Mutating a nanobody against an S1 motif domain-containing protein

The target is an S1 motif domain-containing protein from Planctomycetota.

Target sequence: MIGPGGKTIRGIQEDEGVTIDVEEDGLVTIAGADEASVKRALARVEALTASVQVGRIYQGTVTSVKDFGAFVEILPGKDGLCHISELADQYVSSVSDVCRVGDTMMVKVIAVDEHDRVKLSRRAAMREAATAGKDDGAP

Starting nanobody, numbered sequentially along its chain: EVQLQASGGGLVQAGGSLRLSCAASRSISEFMYMGWYRQAPGKQRELVASIVLGSDAYYPDSVKGRFAISRDNAENTVYLQMNSLKPEDTAVYYCNTALSRKSTFWGQGTQVTVSS

Here is the predicted structure of the unmutated complex.
């Protein structure tokens, strides 16, 4: 929870009025004046430490649109990049033709790199949904 | 901060080839995304190649099959191989990368001129 997540931990401490300590072995200790504040902070810390699973589909919200793809938030405070080649089954000439900031979309996690950055695929999620519909409704 | 240096441009005859290089000031394994853009006089800058680890490389139809993006982690360099060049490929070519949604960086351009 230190490094890039250190700013996020500080935000939780300020928002919830708690103290968060991360031990060298990864143990997270949360202390506060009341149980409700500690429980809220614990839930937020757990969400930050929840592992993104490769192969899972999330409903995400587009947070940024770039020429090369869309950034999509799949968990609170956690986004990934959906490259333009992954936005649809067909050729996409512009990301803005497919989505804009604030749109929701189903995306499949196709990789997480060694820097904990998430790579997303909308076309993989669309293909999986189409296949699941066929299986559920019979061949 | 990331410094990007694009090079390898020049004058080439139609049908020829060039290989552009984009040297990075830090390990390219740290980048979420790497791409090449071009801008001809009087035109908007356009993406001509991009790659994200775990996805197919992207090319617009205008260059697909002629351009190839690649990376060399040991040299911290991203390449654009341009084959079967046409006069309409004449432009300033730029490399671009991102460390995060809010941290994107551009290299200085390198001129490519294709004579008929």
């Amino acid at each position: 929870m230190i490094g890039p997540g250190g700013k996020t931990i500080r935000g939780i401490q300020e928002d919830e009025g708690v103290t968060i300590d991360v031990e060298e072995d990864g143990l997270v200790t949360i202390a506060g004046a009341d149980e409700a504040s500690v429980k809220r902070a614990l839930a937020r810390v757990e969400a930050l430490t929840a592992s993104v699973q490769v192969g899972r589909i999330y409903q995400g919200t587009v947070t940024s649109v770039k020429d090369f793809g869309a950034f999509v938030e799949i968990l609170p405070g956690k986004d990934g990049l959906c490259h333009i080649s992954e936005l649809a089954d067909q050729y996409v000439s512009s990301v803005s033709d497919v989505c804009r900031v604030g749109d929701t979309m189903m995306v499949k996690v196709i990789a997480v790199d060694e820097h904990d950055r998430v790579k997303l695929s909308r076309r993989a999620a669309m293909r999986e949904a189409a296949t699941a519909g066929k299986d559920d409704g019979a061949p | 901060e990331v410094q990007l240096q694009a090079s390898g441009g020049g004058l080439v005859q139609a049908g020829g080839s060039l290989r552009l290089s984009c040297a990075a000031s830090r390990s390219i394994s740290e980048f979420m995304y790497m791409g090449w853009y071009r801008q001809a006089p009087g035109k908007q800058r356009e993406l001509v190649a991009s790659i994200v680890l775990g996805s197919d490389a992207y090319y617009p139809d205008s260059v697909k099959g002629r351009f190839a993006i690649s990376r060399d982690n040991a040299e911290n360099t991203v390449y654009l191989q341009m084959n079967s060049l046409k006069p309409e490929d004449t432009a300033v070519y730029y490399c671009n990368t991102a460390l995060s949604r809010k941290s994107t960086f551009w290299g200085q351009g390198t001129q490519v001129t294709v004579s008929s």

Every structure here, and every gain, loss or tie, is a computational estimate rather than a measurement.

1. Y33N/S100D makes predicted binding stronger. In CDR1, the smaller N33 still rests against target F68, while CDR3 position 100 only grazes target F71 before and after. Binder A98 now reaches F68 too, and binder R101 trades contact with target T63 for a backbone hydrogen bond to target K66. Removing the tyrosine ring may let CDR3 settle closer, though neither mutation is tested alone. This design becomes the template, on which further mutations are made.

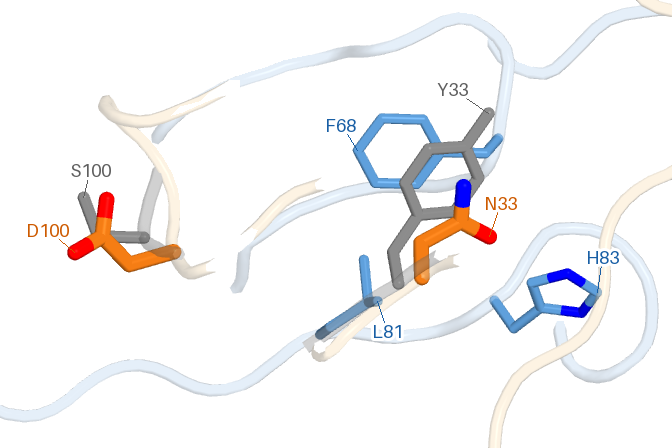
Y33N/S100D beside target F68, L81 and H83, with old side chains gray, new ones orange and target residues blue. Here and below, any dashes link polar atoms that lie close in one sampled model; the text counts only contacts that most of the models share.

2. D56N/A98V/T104E ranks about level with the template and is not kept. In CDR2, neutral N56 gives up a salt bridge to target R123 and a backbone hydrogen bond to target S85. In CDR3, V98 meets target F68 as alanine does, and E104 just brushes target K66 and F68. Binder S55 and R101 also lose hydrogen bonds, so the contacts do not readily explain the tie.

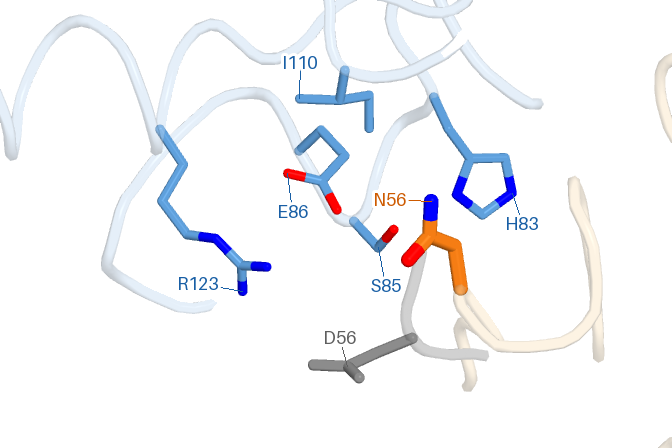
D56N with target H83, S85, E86, I110 and R123.

3. With V52L/Y58F/R101T, predicted binding is weaker, and the template stands. In CDR2, L52 adds contact with target L81. Binder F58 stays against target I84 and Y91 but, lacking a hydroxyl, no longer hydrogen-bonds to Y91 or the target V92 backbone. Binder T101 keeps the backbone bond to target K66 but loses arginine's salt bridge to target D79 and its packing against target S64 and F71. Either set of losses could account for the decline.

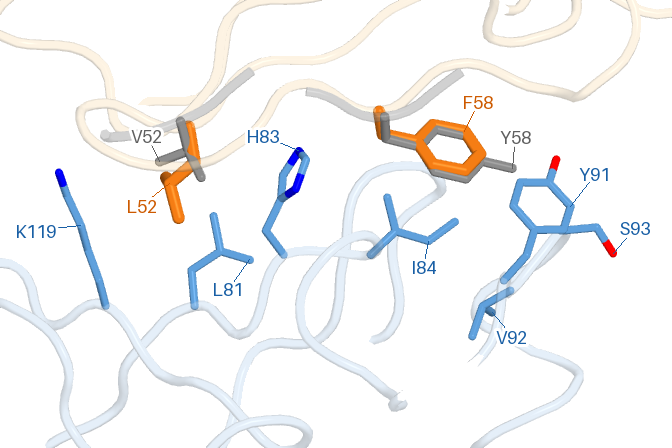
Y58F and V52L among target L81, H83, I84, Y91, V92 and K119.

4. E30A/S55D/Y58K ranks far lower and is discarded. The variant cannot be placed reliably, so only the old contacts offer clues. In the template, CDR1 residue E30 touches target H115, and CDR2 residue S55 hydrogen-bonds to target E86. An aspartate at 55 might repel that glutamate, while lysine at 58 substitutes a flexible, charged chain for the ring lying against target I84 and Y91.

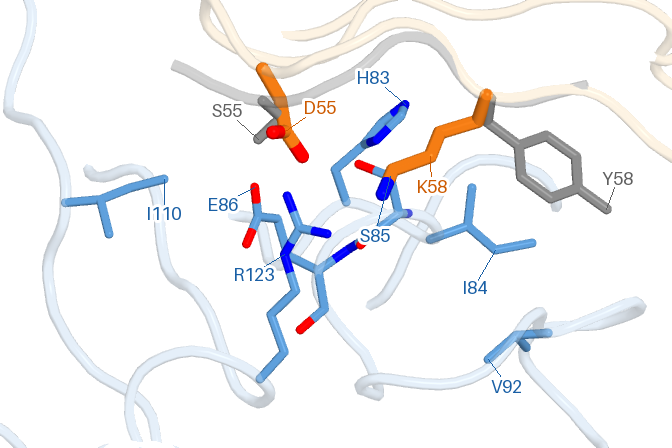
Y58K and S55D laid onto the template's pose, near target I84, S85, E86 and V92.

5. S55R/Y58L greatly weakens predicted binding and is also dropped. Again, no trustworthy arrangement of the complex emerges. Arginine at 55 could in principle pair with target E86, but leucine at 58 has neither tyrosine's flat ring nor its hydroxyl. Hydrophobicity alone may be insufficient there.

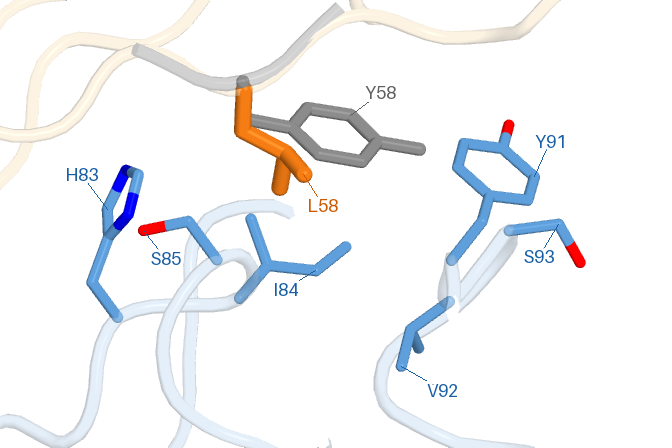
Y58L superimposed on the template's pose, with target I84, Y91 and V92.

6. S29L/T104E ranks higher and becomes the template. CDR1 position 29 goes from skimming target E114 and R117 to forming a backbone hydrogen bond with R117. Where binder T104 has no stable contact, E104 lies against target F68 and forms a salt bridge with target K66. The bond from binder S55 to target E86 is lost. Charge pairing plausibly helps, but the same glutamate makes only faint contact in round 2, so its value may depend on the accompanying mutations.

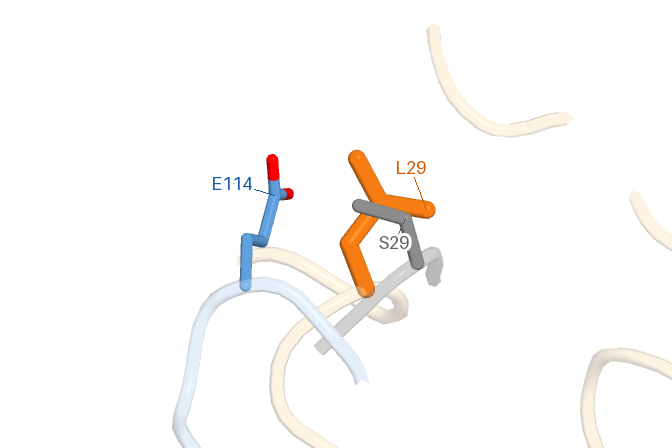
S29L next to target E114.

7. M32I/S55G/D56N strengthens predicted binding, and all three mutations join the template. In CDR1, I32 occupies methionine's place against target F71, L81 and R117, where a less flexible hydrophobic side chain may be easier to hold still. Positions 55 and 56 have little to lose, since both are already peripheral: G55 makes no lasting contact, and N56 grazes target H83 and S85. Binder N33 gains a hydrogen bond to H83. No single mutation can be credited.

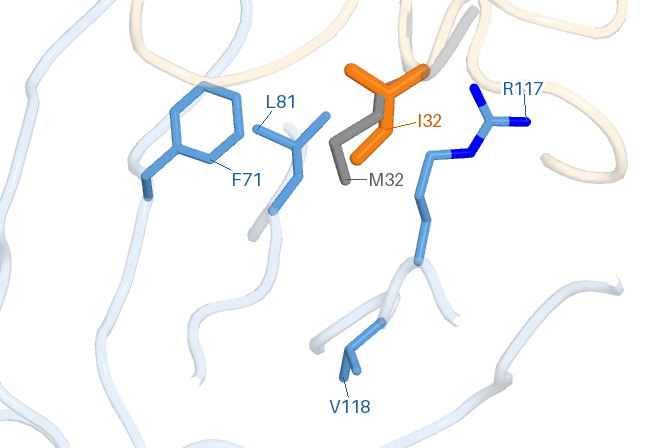
M32I with target F71, L81, R117 and V118.

8. S50D/Y58F ranks lower, leaving the template unchanged. In CDR2, D50 preserves serine's hydrogen bond to target H83 and adds packing against H83 and target F68. However, binder N33 loses its own bond to H83, and binder V52 comes away from target K119. Binder F58 again lacks the bond to the target V92 backbone. The missing hydroxyl, crowding around H83, or both may be responsible.

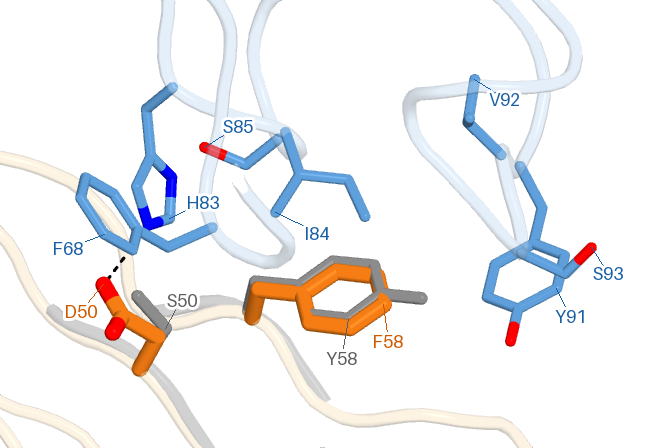
Y58F and S50D beside target F68, H83, I84, Y91 and V92.

9. For S50A/Y58S, predicted binding is much weaker, and neither mutation is retained. Alanine at 50 cannot supply the side-chain hydrogen bond to target H83. Serine at 58 touches target S85 instead of target I84, Y91 and V92. It has a hydroxyl, but apparently needs the reach of a ring to use it here. Binder D61 also loses its backbone bond to Y91.

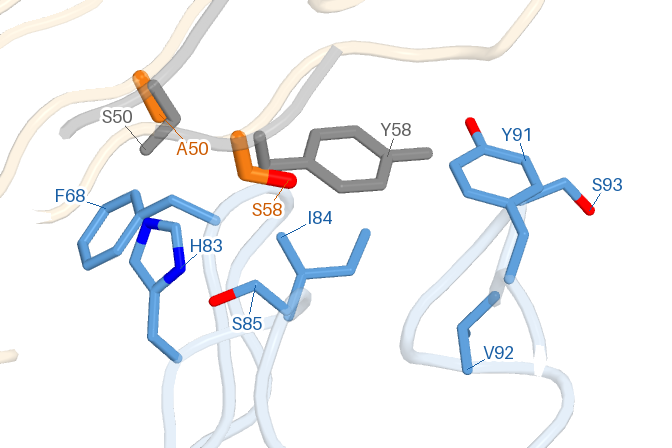
Y58S and S50A with target H83, I84, S85, Y91 and V92.

10. L29S/Y58W leaves predicted binding essentially unchanged, so the template stays. Binder S29 keeps the backbone bond to target R117, which therefore does not require leucine. W58 covers target I84 and Y91, extends to target S85 and S93, and still hydrogen-bonds to the target V92 backbone. Like tyrosine, tryptophan combines a large aromatic surface with a hydrogen-bond donor, which may explain why it is tolerated.

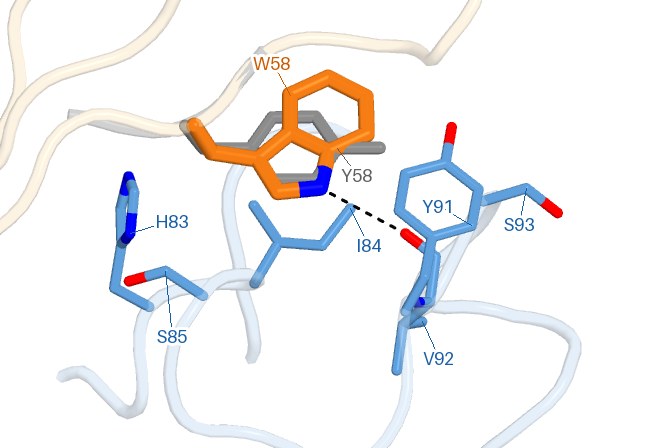
Y58W among target I84, S85, Y91, V92 and S93.

11. S50N/Y58H ranks far below the template and is set aside. The variant's position on the target is too uncertain to read contacts from. Histidine is aromatic and can donate a hydrogen bond, but may be too short to reach target V92. Asparagine may also fit poorly where serine meets target H83.

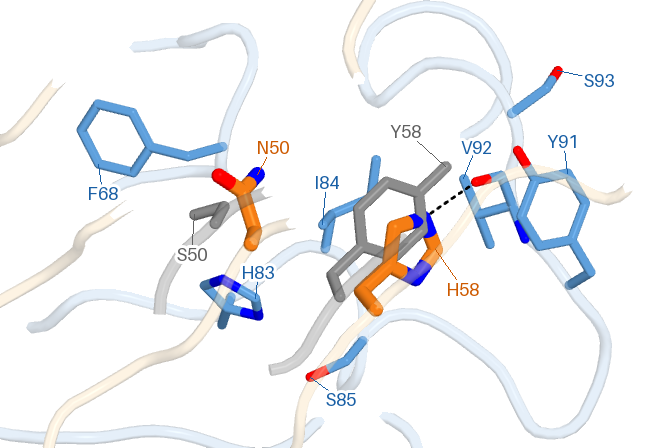
Y58H and S50N near target F68, H83, I84, Y91 and V92.

12. A57T/A98V/L99R roughly ties with the template and is not adopted. In CDR2, T57 picks up glancing contact with target H83 and S85. In CDR3, V98 remains against target F68, and R99, like leucine, hardly reaches target R117. Changes elsewhere may cancel out: binder N56 gains a hydrogen bond to target E86, for example, while binder N33 loses its bond to H83.

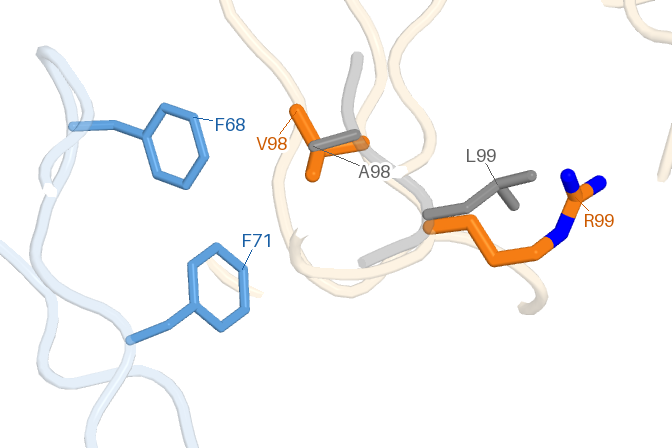
A98V and L99R with target F68 and F71.

13. After S50M/L53N, predicted binding is far weaker, and the template is kept. No dependable complex is obtained. Methionine at 50 replaces the small hydroxyl group bonded to target H83 with a long nonpolar chain. CDR2 residue L53 makes a backbone hydrogen bond to target K119, which asparagine could in principle preserve. Position 50 is thus the likelier cause, though the two are not separated.

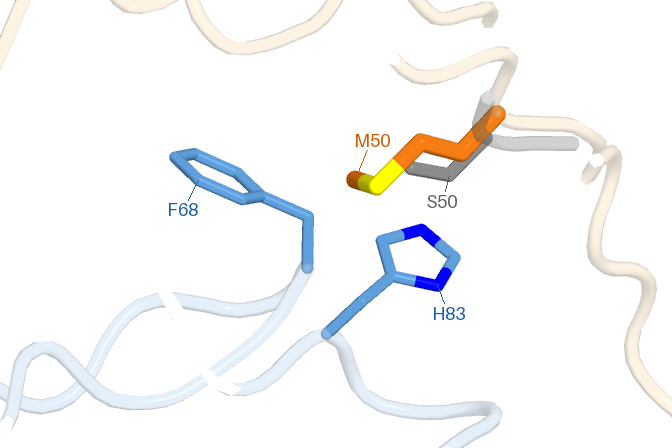
S50M placed on the template's pose, beside target F68 and H83.

14. S50L/R101K ranks much lower and is not carried forward. How this variant would sit on the target is unresolved. Leucine at 50 adds bulk and removes the hydroxyl that engages target H83. Lysine at 101 retains the positive charge facing target D79, but lacks arginine's flat guanidinium group, which may fit better against target S64 and F71.

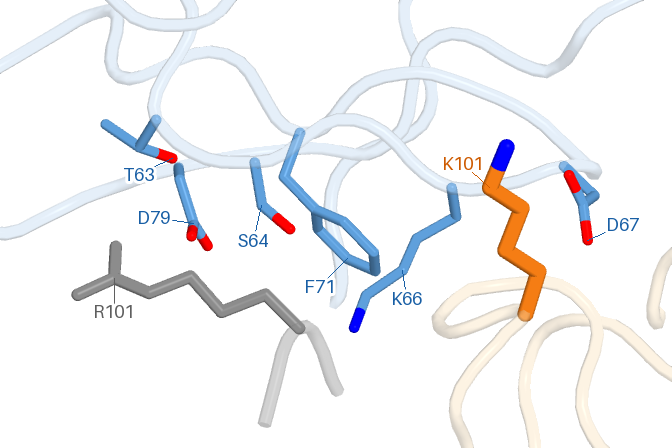
R101K overlaid on the template's pose, with target S64, K66, F71 and D79.

15. N33F/L99K sharply weakens predicted binding and is left out. F33 still touches target F68 but loses the hydrogen bond to target H83, while position 99 stays marginal beside target R117. Framework residue L47 of the binder gains contact with F68 as binder A98 and E104 lose it. Together with round 1, this suggests that a ring at 33 keeps CDR3 away from F68.

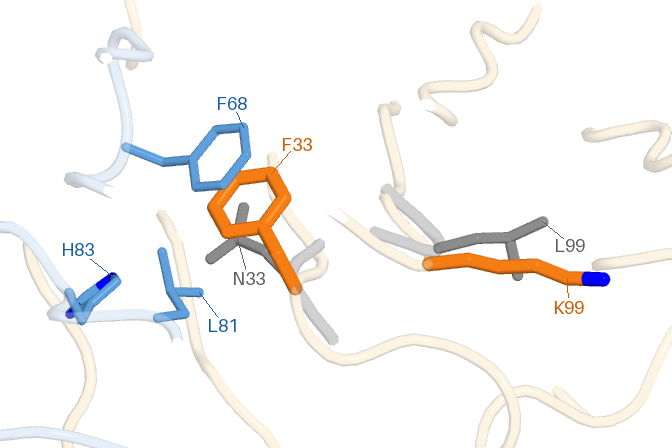
N33F/L99K with target F68, L81 and H83.

The best design is the template from round 7, carrying S29L/M32I/Y33N/S55G/D56N/S100D/T104E. It ranks far higher than the starting nanobody, and its interface is predicted with confidence.

Final sequence: EVQLQASGGGLVQAGGSLRLSCAASRSILEFINMGWYRQAPGKQRELVASIVLGGNAYYPDSVKGRFAISRDNAENTVYLQMNSLKPEDTAVYYCNTALDRKSEFWGQGTQVTVSS

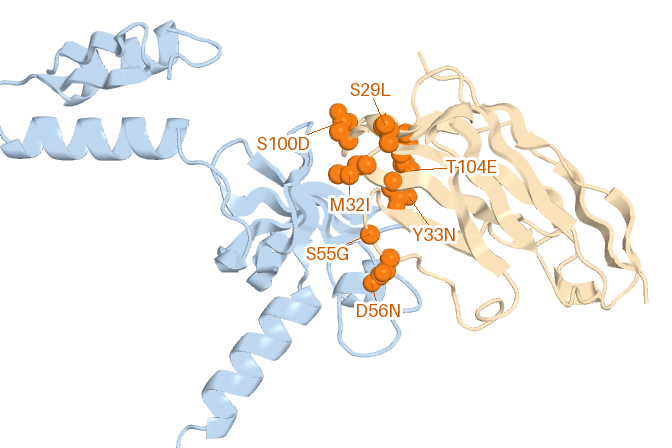
The whole final complex, with the target pale blue, the binder pale orange and side chains that differ from the start as orange spheres.

The predictions favor a binder that engages this target with all three CDRs, although mutations always come in groups, so each preference is an inference. In CDR1, they favor a hydrophobic residue at 32 against target F71, L81 and R117, and a compact polar asparagine at 33 between target F68 and H83. In CDR2, they favor serine at 50 for target H83, and a large aromatic donor at 58, tyrosine or tryptophan, for target I84, Y91 and the V92 backbone. In CDR3, they favor alanine or valine at 98 against target F68, arginine at 101 opposite target D79, and glutamate at 104 opposite target K66. Backbone hydrogen bonds from binder positions 29, 30 and 53, and packing by binder Y37, V52 and D61, complete the interface.

The changes to avoid are those that accompany weaker predicted binding: placing a ring at 33, enlarging S50 or removing its hydroxyl, giving up either the large ring or the donor at 58, and replacing R101 with threonine or even lysine.